# Side-chain replacements in a minibinder against translation initiation factor 5A

An exposed patch of β-strands and loops poses a mixed chemical problem: a binder must cover nonpolar side chains while accommodating the backbone groups and carboxylates around them. Here the patch belonged to translation initiation factor 5A from Methanosarcina acetivorans, and a 64-residue minibinder faced it with helices 2 and 3.

Target sequence: MKQQVEVKDLKEGKYVIIDDEACVIKSISKSKPGKHGAAKARVEAIGLFDNQKRSYIGSVANKIYVPIVERKSAQVISITGDIAQLMDMGDFSTFEIVIPDEYKDKVKEGEEVSYITALGKIKLDIRT

Starting binder sequence: SDRAIEREVRRVLRLVERGGPRTMAEYQALARRAKDRVTDPRIFARIFKRLFRIEQRLVARAAQ

The two are predicted to dock like this:
Amino acid sequence: MKQQVEVKDLKEGKYVIIDDEACVIKSISKSKPGKHGAAKARVEAIGLFDNQKRSYIGSVANKIYVPIVERKSAQVISITGDIAQLMDMGDFSTFEIVIPDEYKDKVKEGEEVSYITALGKIKLDIRT
Amino acid sequence: SDRAIEREVRRVLRLVERGGPRTMAEYQALARRAKDRVTDPRIFARIFKRLFRIEQRLVARAAQ
Repeated sequence: MKQQVEVKDLKEGKYVIIDDEACVIKSISKSKPGKHGAAKARVEAIGLFDNQKRSYIGSVANKIYVPIVERKSAQVISITGDIAQLMDMGDFSTFEIVIPDEYKDKVKEGEEVSYITALGKIKLDIRT
Repeated sequence: SDRAIEREVRRVLRLVERGGPRTMAEYQALARRAKDRVTDPRIFARIFKRLFRIEQRLVARAAQ
């Protein structure tokens, strides 16, 4: 899911869609290139799921999409190798996810984990 | 596993799993009732392992 906003409403630490990927906004700089021109924004962002750098440049009056990002909880049902079977704690549906190496010691069978979903993608959201 | 934990798991499941769920909606209601009744994480984990098997069975049945 996504919704449309104006570029002027984007804020550091919030989300934006760039090149069809959900991104976390890392910085926004604004400038007026001329005396009478509309202000321009440069938005620097990191892909929420792929960690790739992305940027957007355009008028602050432009429309842009932002993703609906949900933070949810799941029970770890079982682990086979680096794959965890999870059950969402809200609707009790089940799914699988690959456990990133940095989280291997933090994902344990029988424990609850947080995860993020946006634009049909899922990742673990384990805070340190 | 602790005998007391397994006893409590069986007690909670008997209270919330009357007649067994036949649909995904019934499964979700059962799972929510189980979640609402249990605070001990070890009991919780064991209950949800059993609920996972129930969900898998319902998904498999629907695919036939």

All structures, and all gains, losses and neutral effects, were computational estimates rather than measurements. Each variant was made by replacing binder residues in the running best, initially the starting design.

## Helices 2 and 3

The replacement p.Tyr27Phe removed the hydroxyl from a helix 2 residue that lay against target Phe92 and hydrogen-bonded to its backbone. Predicted binding was weaker. The new ring met target Met87 instead, suggesting that in this background the hydroxyl helped to position it.

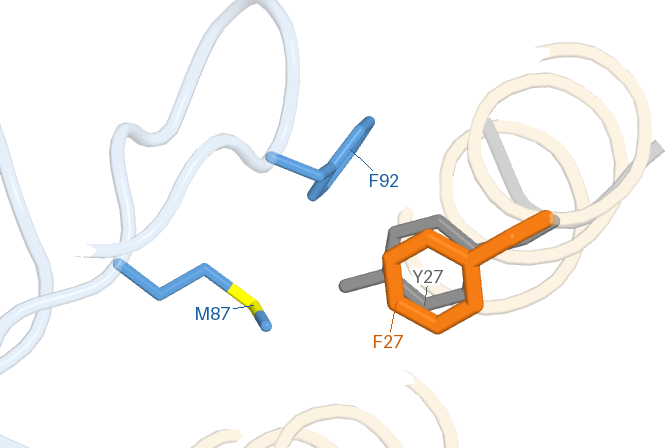
Binder p.Tyr27Phe, with the old side chain in gray, the new one in orange, and target Met87 and Phe92 in blue. In every panel, a dashed line is a polar contact in that particular model; only those that persist from model to model count as bonds in the text.

In helix 3, p.Leu51Trp enlarged a residue with no persistent target contact. The calculation disfavored it. Tryptophan found no lasting partner either, so the contacts did not explain the loss.

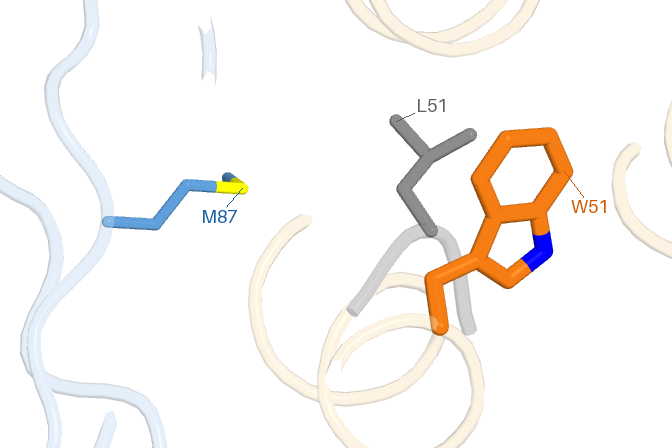
Binder p.Leu51Trp with target Met87.

Binder Gln28, which hydrogen-bonded to the backbone of target Asp91, was shortened by p.Gln28Ala. This was predicted to destabilize the complex. No reliable binding geometry emerged, perhaps because a methyl group cannot supply that bond.

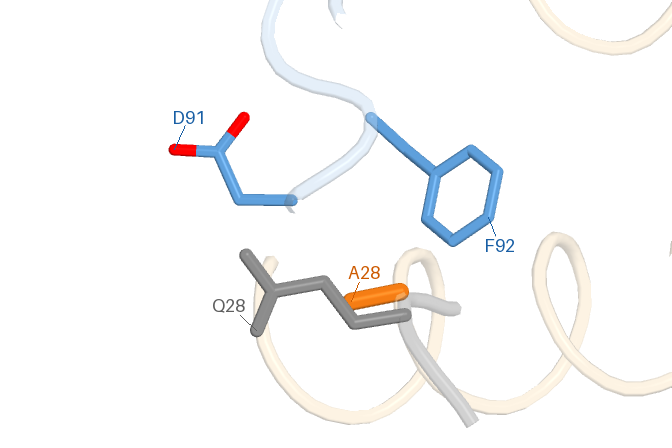
Binder p.Gln28Ala with target Asp91 and Phe92.

With p.Glu55Leu, a hydrocarbon replaced a side chain that touched and hydrogen-bonded to target Thr94. The variant was predicted to bind more weakly. Its placement was uncertain, but this end of the interface may need a polar group.

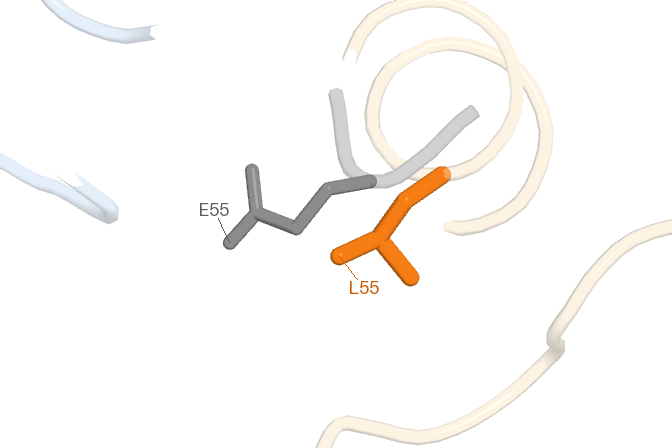
Binder p.Glu55Leu, with the old binder superimposed on the new pose and no target residue near enough to draw.

The combination p.Tyr27Met/p.Phe48Met/p.Lys49Trp altered residues resting on target Phe92, Met87 and Ile77, respectively; the lysine also formed a salt bridge with target Glu109. It was disfavored by the calculation. The complex could not be modelled with confidence, and the possible costs of losing the rings and the charge were inseparable.

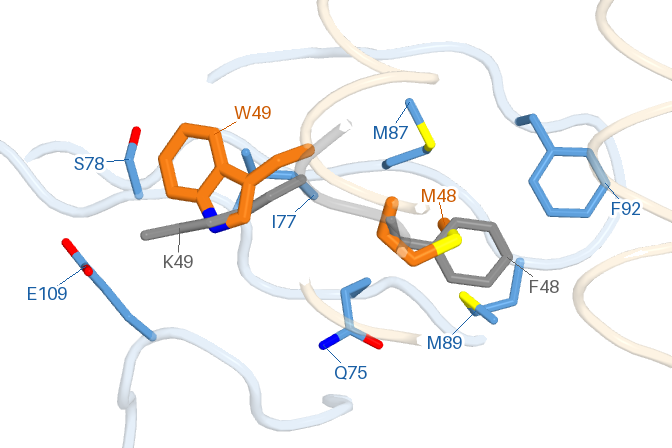
Binder p.Phe48Met/p.Lys49Trp amid target residues including Ile77, Met87 and Glu109.

Binder Arg32 lay along target Phe92 and hydrogen-bonded to the backbone of target Gly90. With p.Arg32Tyr, predicted binding was weaker. No dependable pose was obtained; a rigid phenol may have been unable to reproduce arginine's flexible reach to the backbone.

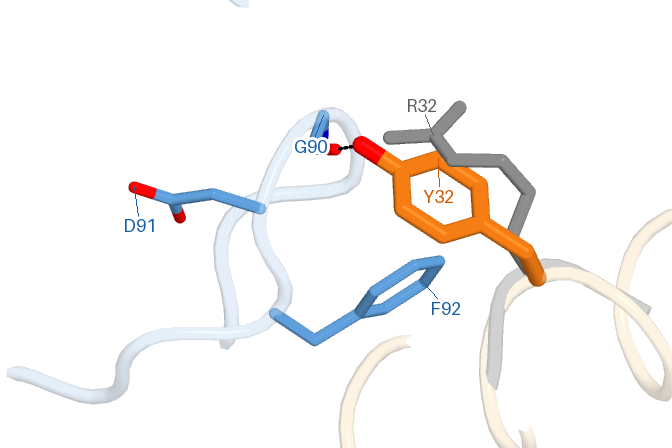
Binder p.Arg32Tyr with target Gly90, Asp91 and Phe92.

In p.Gln28Asp/p.Lys35Phe/p.Phe44Leu, the original glutamine bonded to the backbone of target Asp91, the lysine touched target Met89 and Phe92, and the phenylalanine also met Met89. The variant was predicted to bind far more weakly. Its geometry was unreliable. Repulsion between the new aspartate and target Asp91 was one possible cause, although no replacement was isolated.

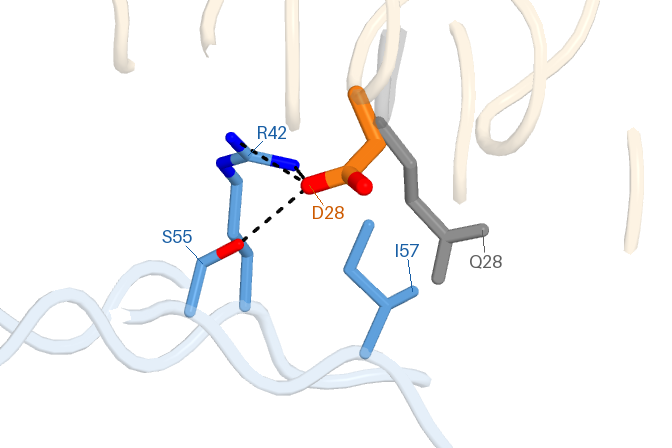
Binder p.Gln28Asp with target Arg42, Ser55 and Ile57, the old binder overlaid on the new pose.

The single replacement p.Lys35Trp put an indole where lysine had contacted target Met89 and Phe92. It was predicted to destabilize the complex. The binder's position was left in doubt, possibly because this space suited a slender chain better than a broad ring.

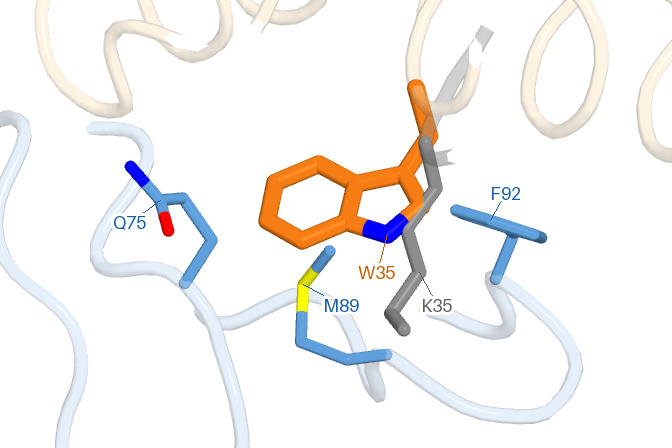
Binder p.Lys35Trp with target Gln75, Met89 and Phe92.

## A binder loop and the interface rim

Binder Arg22, a loop residue without sustained target contact, became aromatic in p.Arg22Phe. Predicted binding was far stronger, and this variant became the running best. Phe22 also lacked a steady partner on the target. An effect on the binder's own conformation was conceivable, but the contacts offered no explanation.

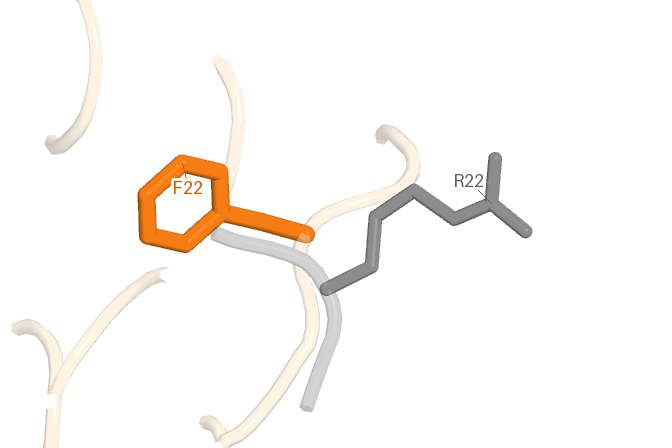
Binder p.Arg22Phe, with no target residue within drawing distance.

Next, p.Tyr27Phe/p.Phe44Arg/p.Glu55Gln changed the tyrosine bonded to the backbone of target Phe92, the phenylalanine then touching target Gln75 and Met89, and the glutamate bonded to target Thr94. The calculation slightly favored the set, which was carried forward. Binder Phe27 stayed against target Phe92, and binder Arg44 formed a salt bridge with target Glu112. Binder Gln55 hydrogen-bonded to target Thr94 and the Phe92 backbone. Because an amide can donate hydrogen bonds, it may have compensated for the missing tyrosine hydroxyl, though no single replacement could be credited.

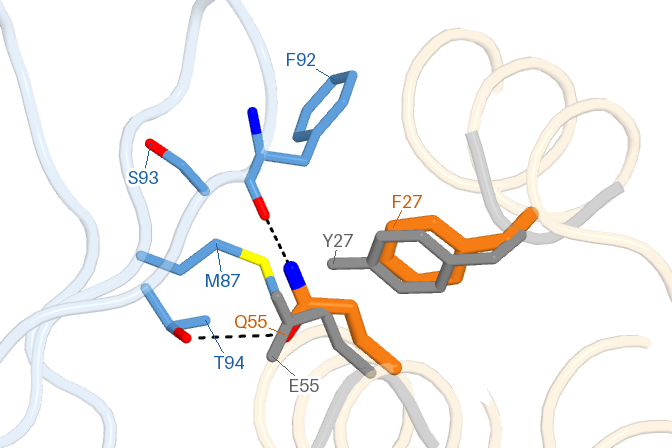
Binder p.Tyr27Phe/p.Glu55Gln with target Met87, Phe92, Ser93 and Thr94.

## The nonpolar center

Binder Phe48 spanned target Gln75, Met87, Met89 and Phe92 before p.Phe48Leu. Predicted binding was essentially unchanged, and the running best was retained. In a shifted pose, leucine touched target Gln75, Ile77 and Met89. Binder Gln28 and Arg32 lost their bonds to the target backbone while binder Arg44 gained one to target Gly110, so gains may have offset losses.

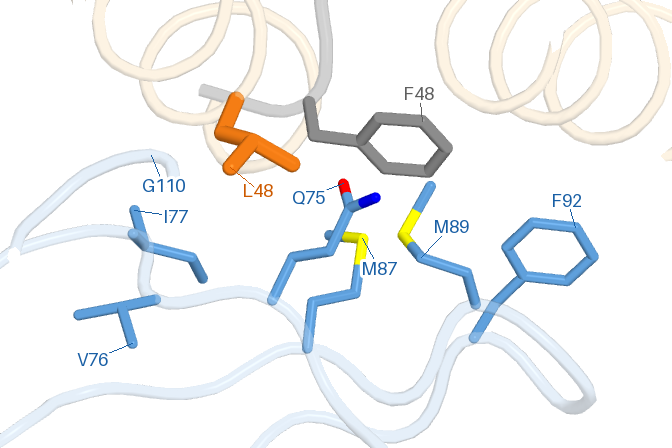
Binder p.Phe48Leu amid target residues including Gln75, Ile77, Met87, Met89 and Phe92.

The replacement p.Phe52Tyr added a hydroxyl to the ring covering target Ile77, Met87 and Thr94. Its computed effect was neutral, and it was not kept. Tyrosine preserved that packing and hydrogen-bonded to target Gln85, but binder Gln55 lost its bond to target Thr94, plausibly an even exchange.

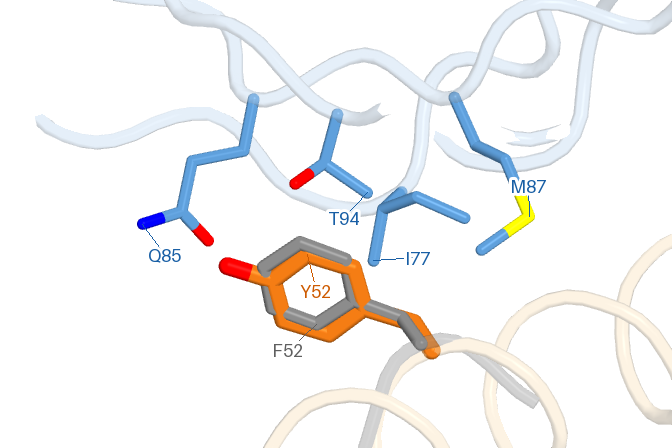
Binder p.Phe52Tyr with target Ile77, Gln85, Met87 and Thr94.

In p.Phe27Tyr/p.Phe48His/p.Phe52Tyr, polar groups entered rings that together covered target Phe92, Met87, Met89, Ile77 and their neighbors. The calculation strongly disfavored this variant. Binder Tyr27 regained its backbone bond, and binder Tyr52 bonded to target Glu96. The histidine bonded to target Gln75 but left Met89 and Phe92, and the salt bridge from binder Arg44 disappeared. The new hydrogen bonds apparently did not repay such losses, although blame could not be assigned to one replacement.

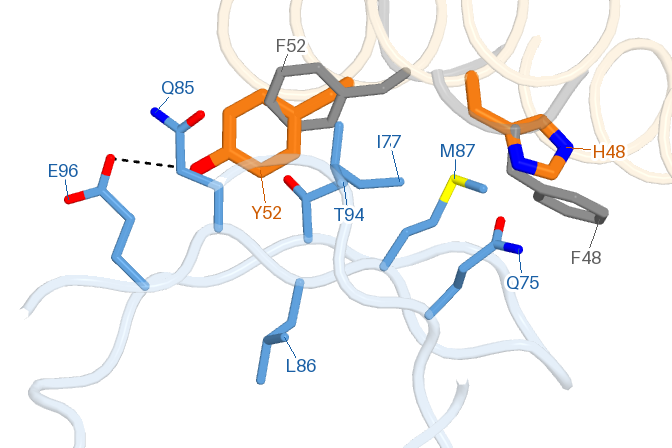
Binder p.Phe48His/p.Phe52Tyr amid target residues including Gln75, Met87 and Glu96.

The set p.Ala31Val/p.Lys35Thr/p.Phe52Ile introduced β-branched residues where alanine had touched target Phe92, lysine target Met89 and Phe92, and phenylalanine target Ile77, Met87 and Thr94. The lysine had also bonded to the Met89 backbone. Predicted binding was far weaker. Valine still met target Phe92, but threonine only grazed target Met89 and Glu112, isoleucine missed target Ile77, and binder Gln28 and Arg32 lost their backbone bonds. Shorter reach at positions 35 and 52, and the cost of β-branching in helices, may both have contributed.

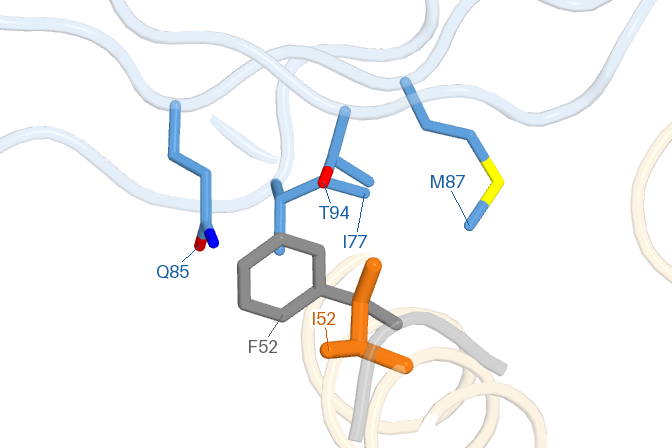
Binder p.Phe52Ile with target Ile77, Gln85, Met87 and Thr94.

## Along helix 3 and its border with helix 2

Binder Val59 had no stable target contact before p.Val59Ile. The replacement was predicted to stabilize the complex and joined the running best. Isoleucine likewise made no lasting contact, and binder Gln55 lost its bond to target Thr94, so the interface contacts did not account for the gain.

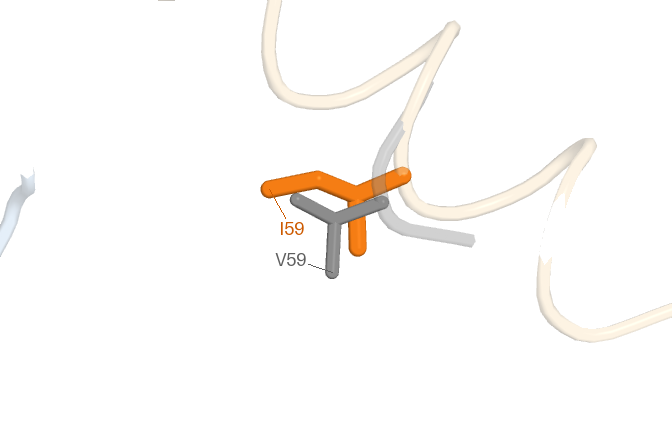
Binder p.Val59Ile, with no target residue close enough to show.

The variant p.Lys35Trp/p.Ala45Asn/p.Lys49Tyr replaced the lysine lying on target Met89 and Phe92, the alanine against target Gly110, and the lysine paired with target Glu109. It was predicted to bind far more weakly. No trustworthy arrangement was found. Tryptophan at position 35 had already been disfavored alone in an earlier background, and crowding near the glycine or loss of the salt bridge may have added to the cost.

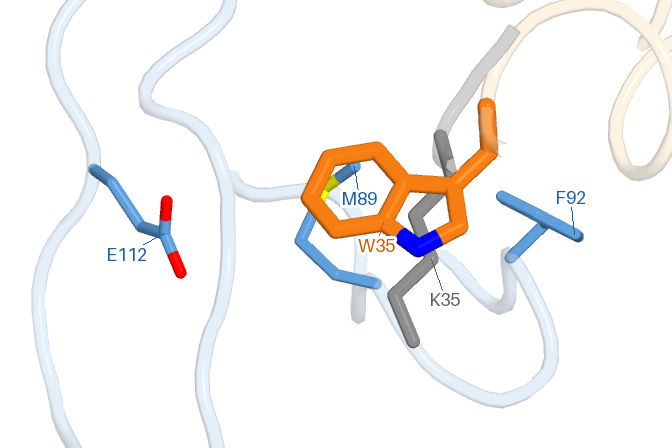
Binder p.Lys35Trp with target Met89, Phe92 and Glu112.

In p.Pro41Ile, the original proline only brushed target Gly110. Predicted binding stayed about the same, and proline was retained. Isoleucine made equally marginal contact, consistent with a position contributing little to the interface.

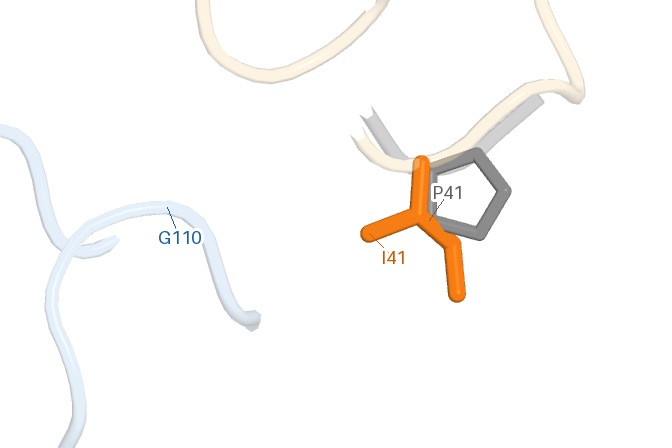
Binder p.Pro41Ile with target Gly110.

The replacement p.Phe52Tyr recurred in the Ile59 background, where the ring contacted target Ile77, Gln85, Met87 and Thr94. The calculation showed no clear preference, leaving the running best in place. Tyrosine kept these contacts except Gln85 and made no hydrogen bond to the target, suggesting that the ring mattered more than the hydroxyl.

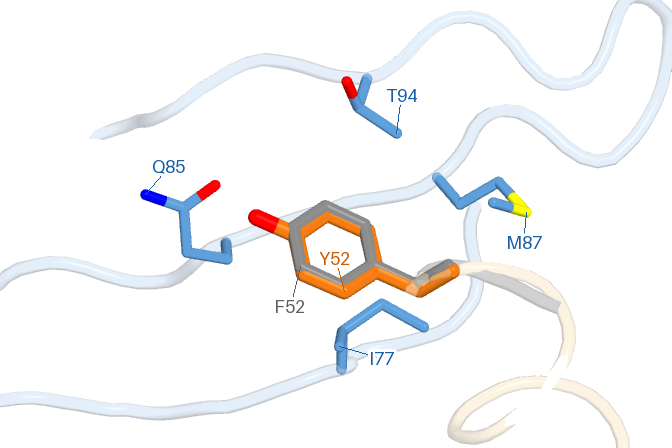
Binder p.Phe52Tyr beside target Ile77, Gln85, Met87 and Thr94.

## The whole interface

The overall best design carried p.Arg22Phe/p.Tyr27Phe/p.Phe44Arg/p.Glu55Gln/p.Val59Ile. It was predicted to bind far more tightly than the starting design, through a confidently modelled interface.

Final binder sequence: SDRAIEREVRRVLRLVERGGPFTMAEFQALARRAKDRVTDPRIRARIFKRLFRIQQRLIARAAQ

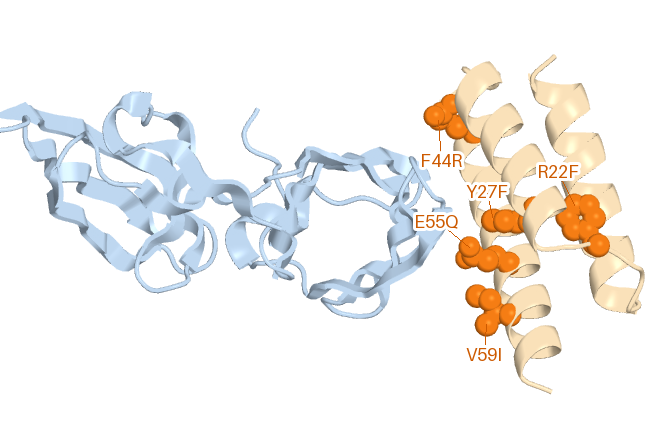
The final complex, with the target in pale blue, the binder in pale orange, and side chains differing from the start as orange spheres.

The predictions favored a binder that surrounded target Phe92 with Phe27, a small Ala31 and the long, flexible chains of Arg32 and Lys35. Beside these, binder Phe48 and Phe52 covered the target's Ile77, Met87 and Met89 patch. Leucine was tolerated at position 48 and tyrosine at position 52.

Around this center, the favored design offered hydrogen bonds from binder Gln28, Arg32 and Gln55 to the target backbone at Asp91, Gly90 and Phe92, respectively. Cationic Arg44 and Lys49 on the binder paired with target Glu112 and Glu109, and binder Ala45 fitted against target Gly110. Binder Phe22 and Ile59 gave the clearest predicted gains despite lacking steady target contact.

The calculations argued against tryptophan at binder positions 35 and 51, and against exchanging the hydrogen-bonding residues at 28, 32 and 55 for alanine, tyrosine and leucine, respectively. They also disfavored combinations that removed Lys49, made the central rings more polar, or placed several β-branched residues on the binding face.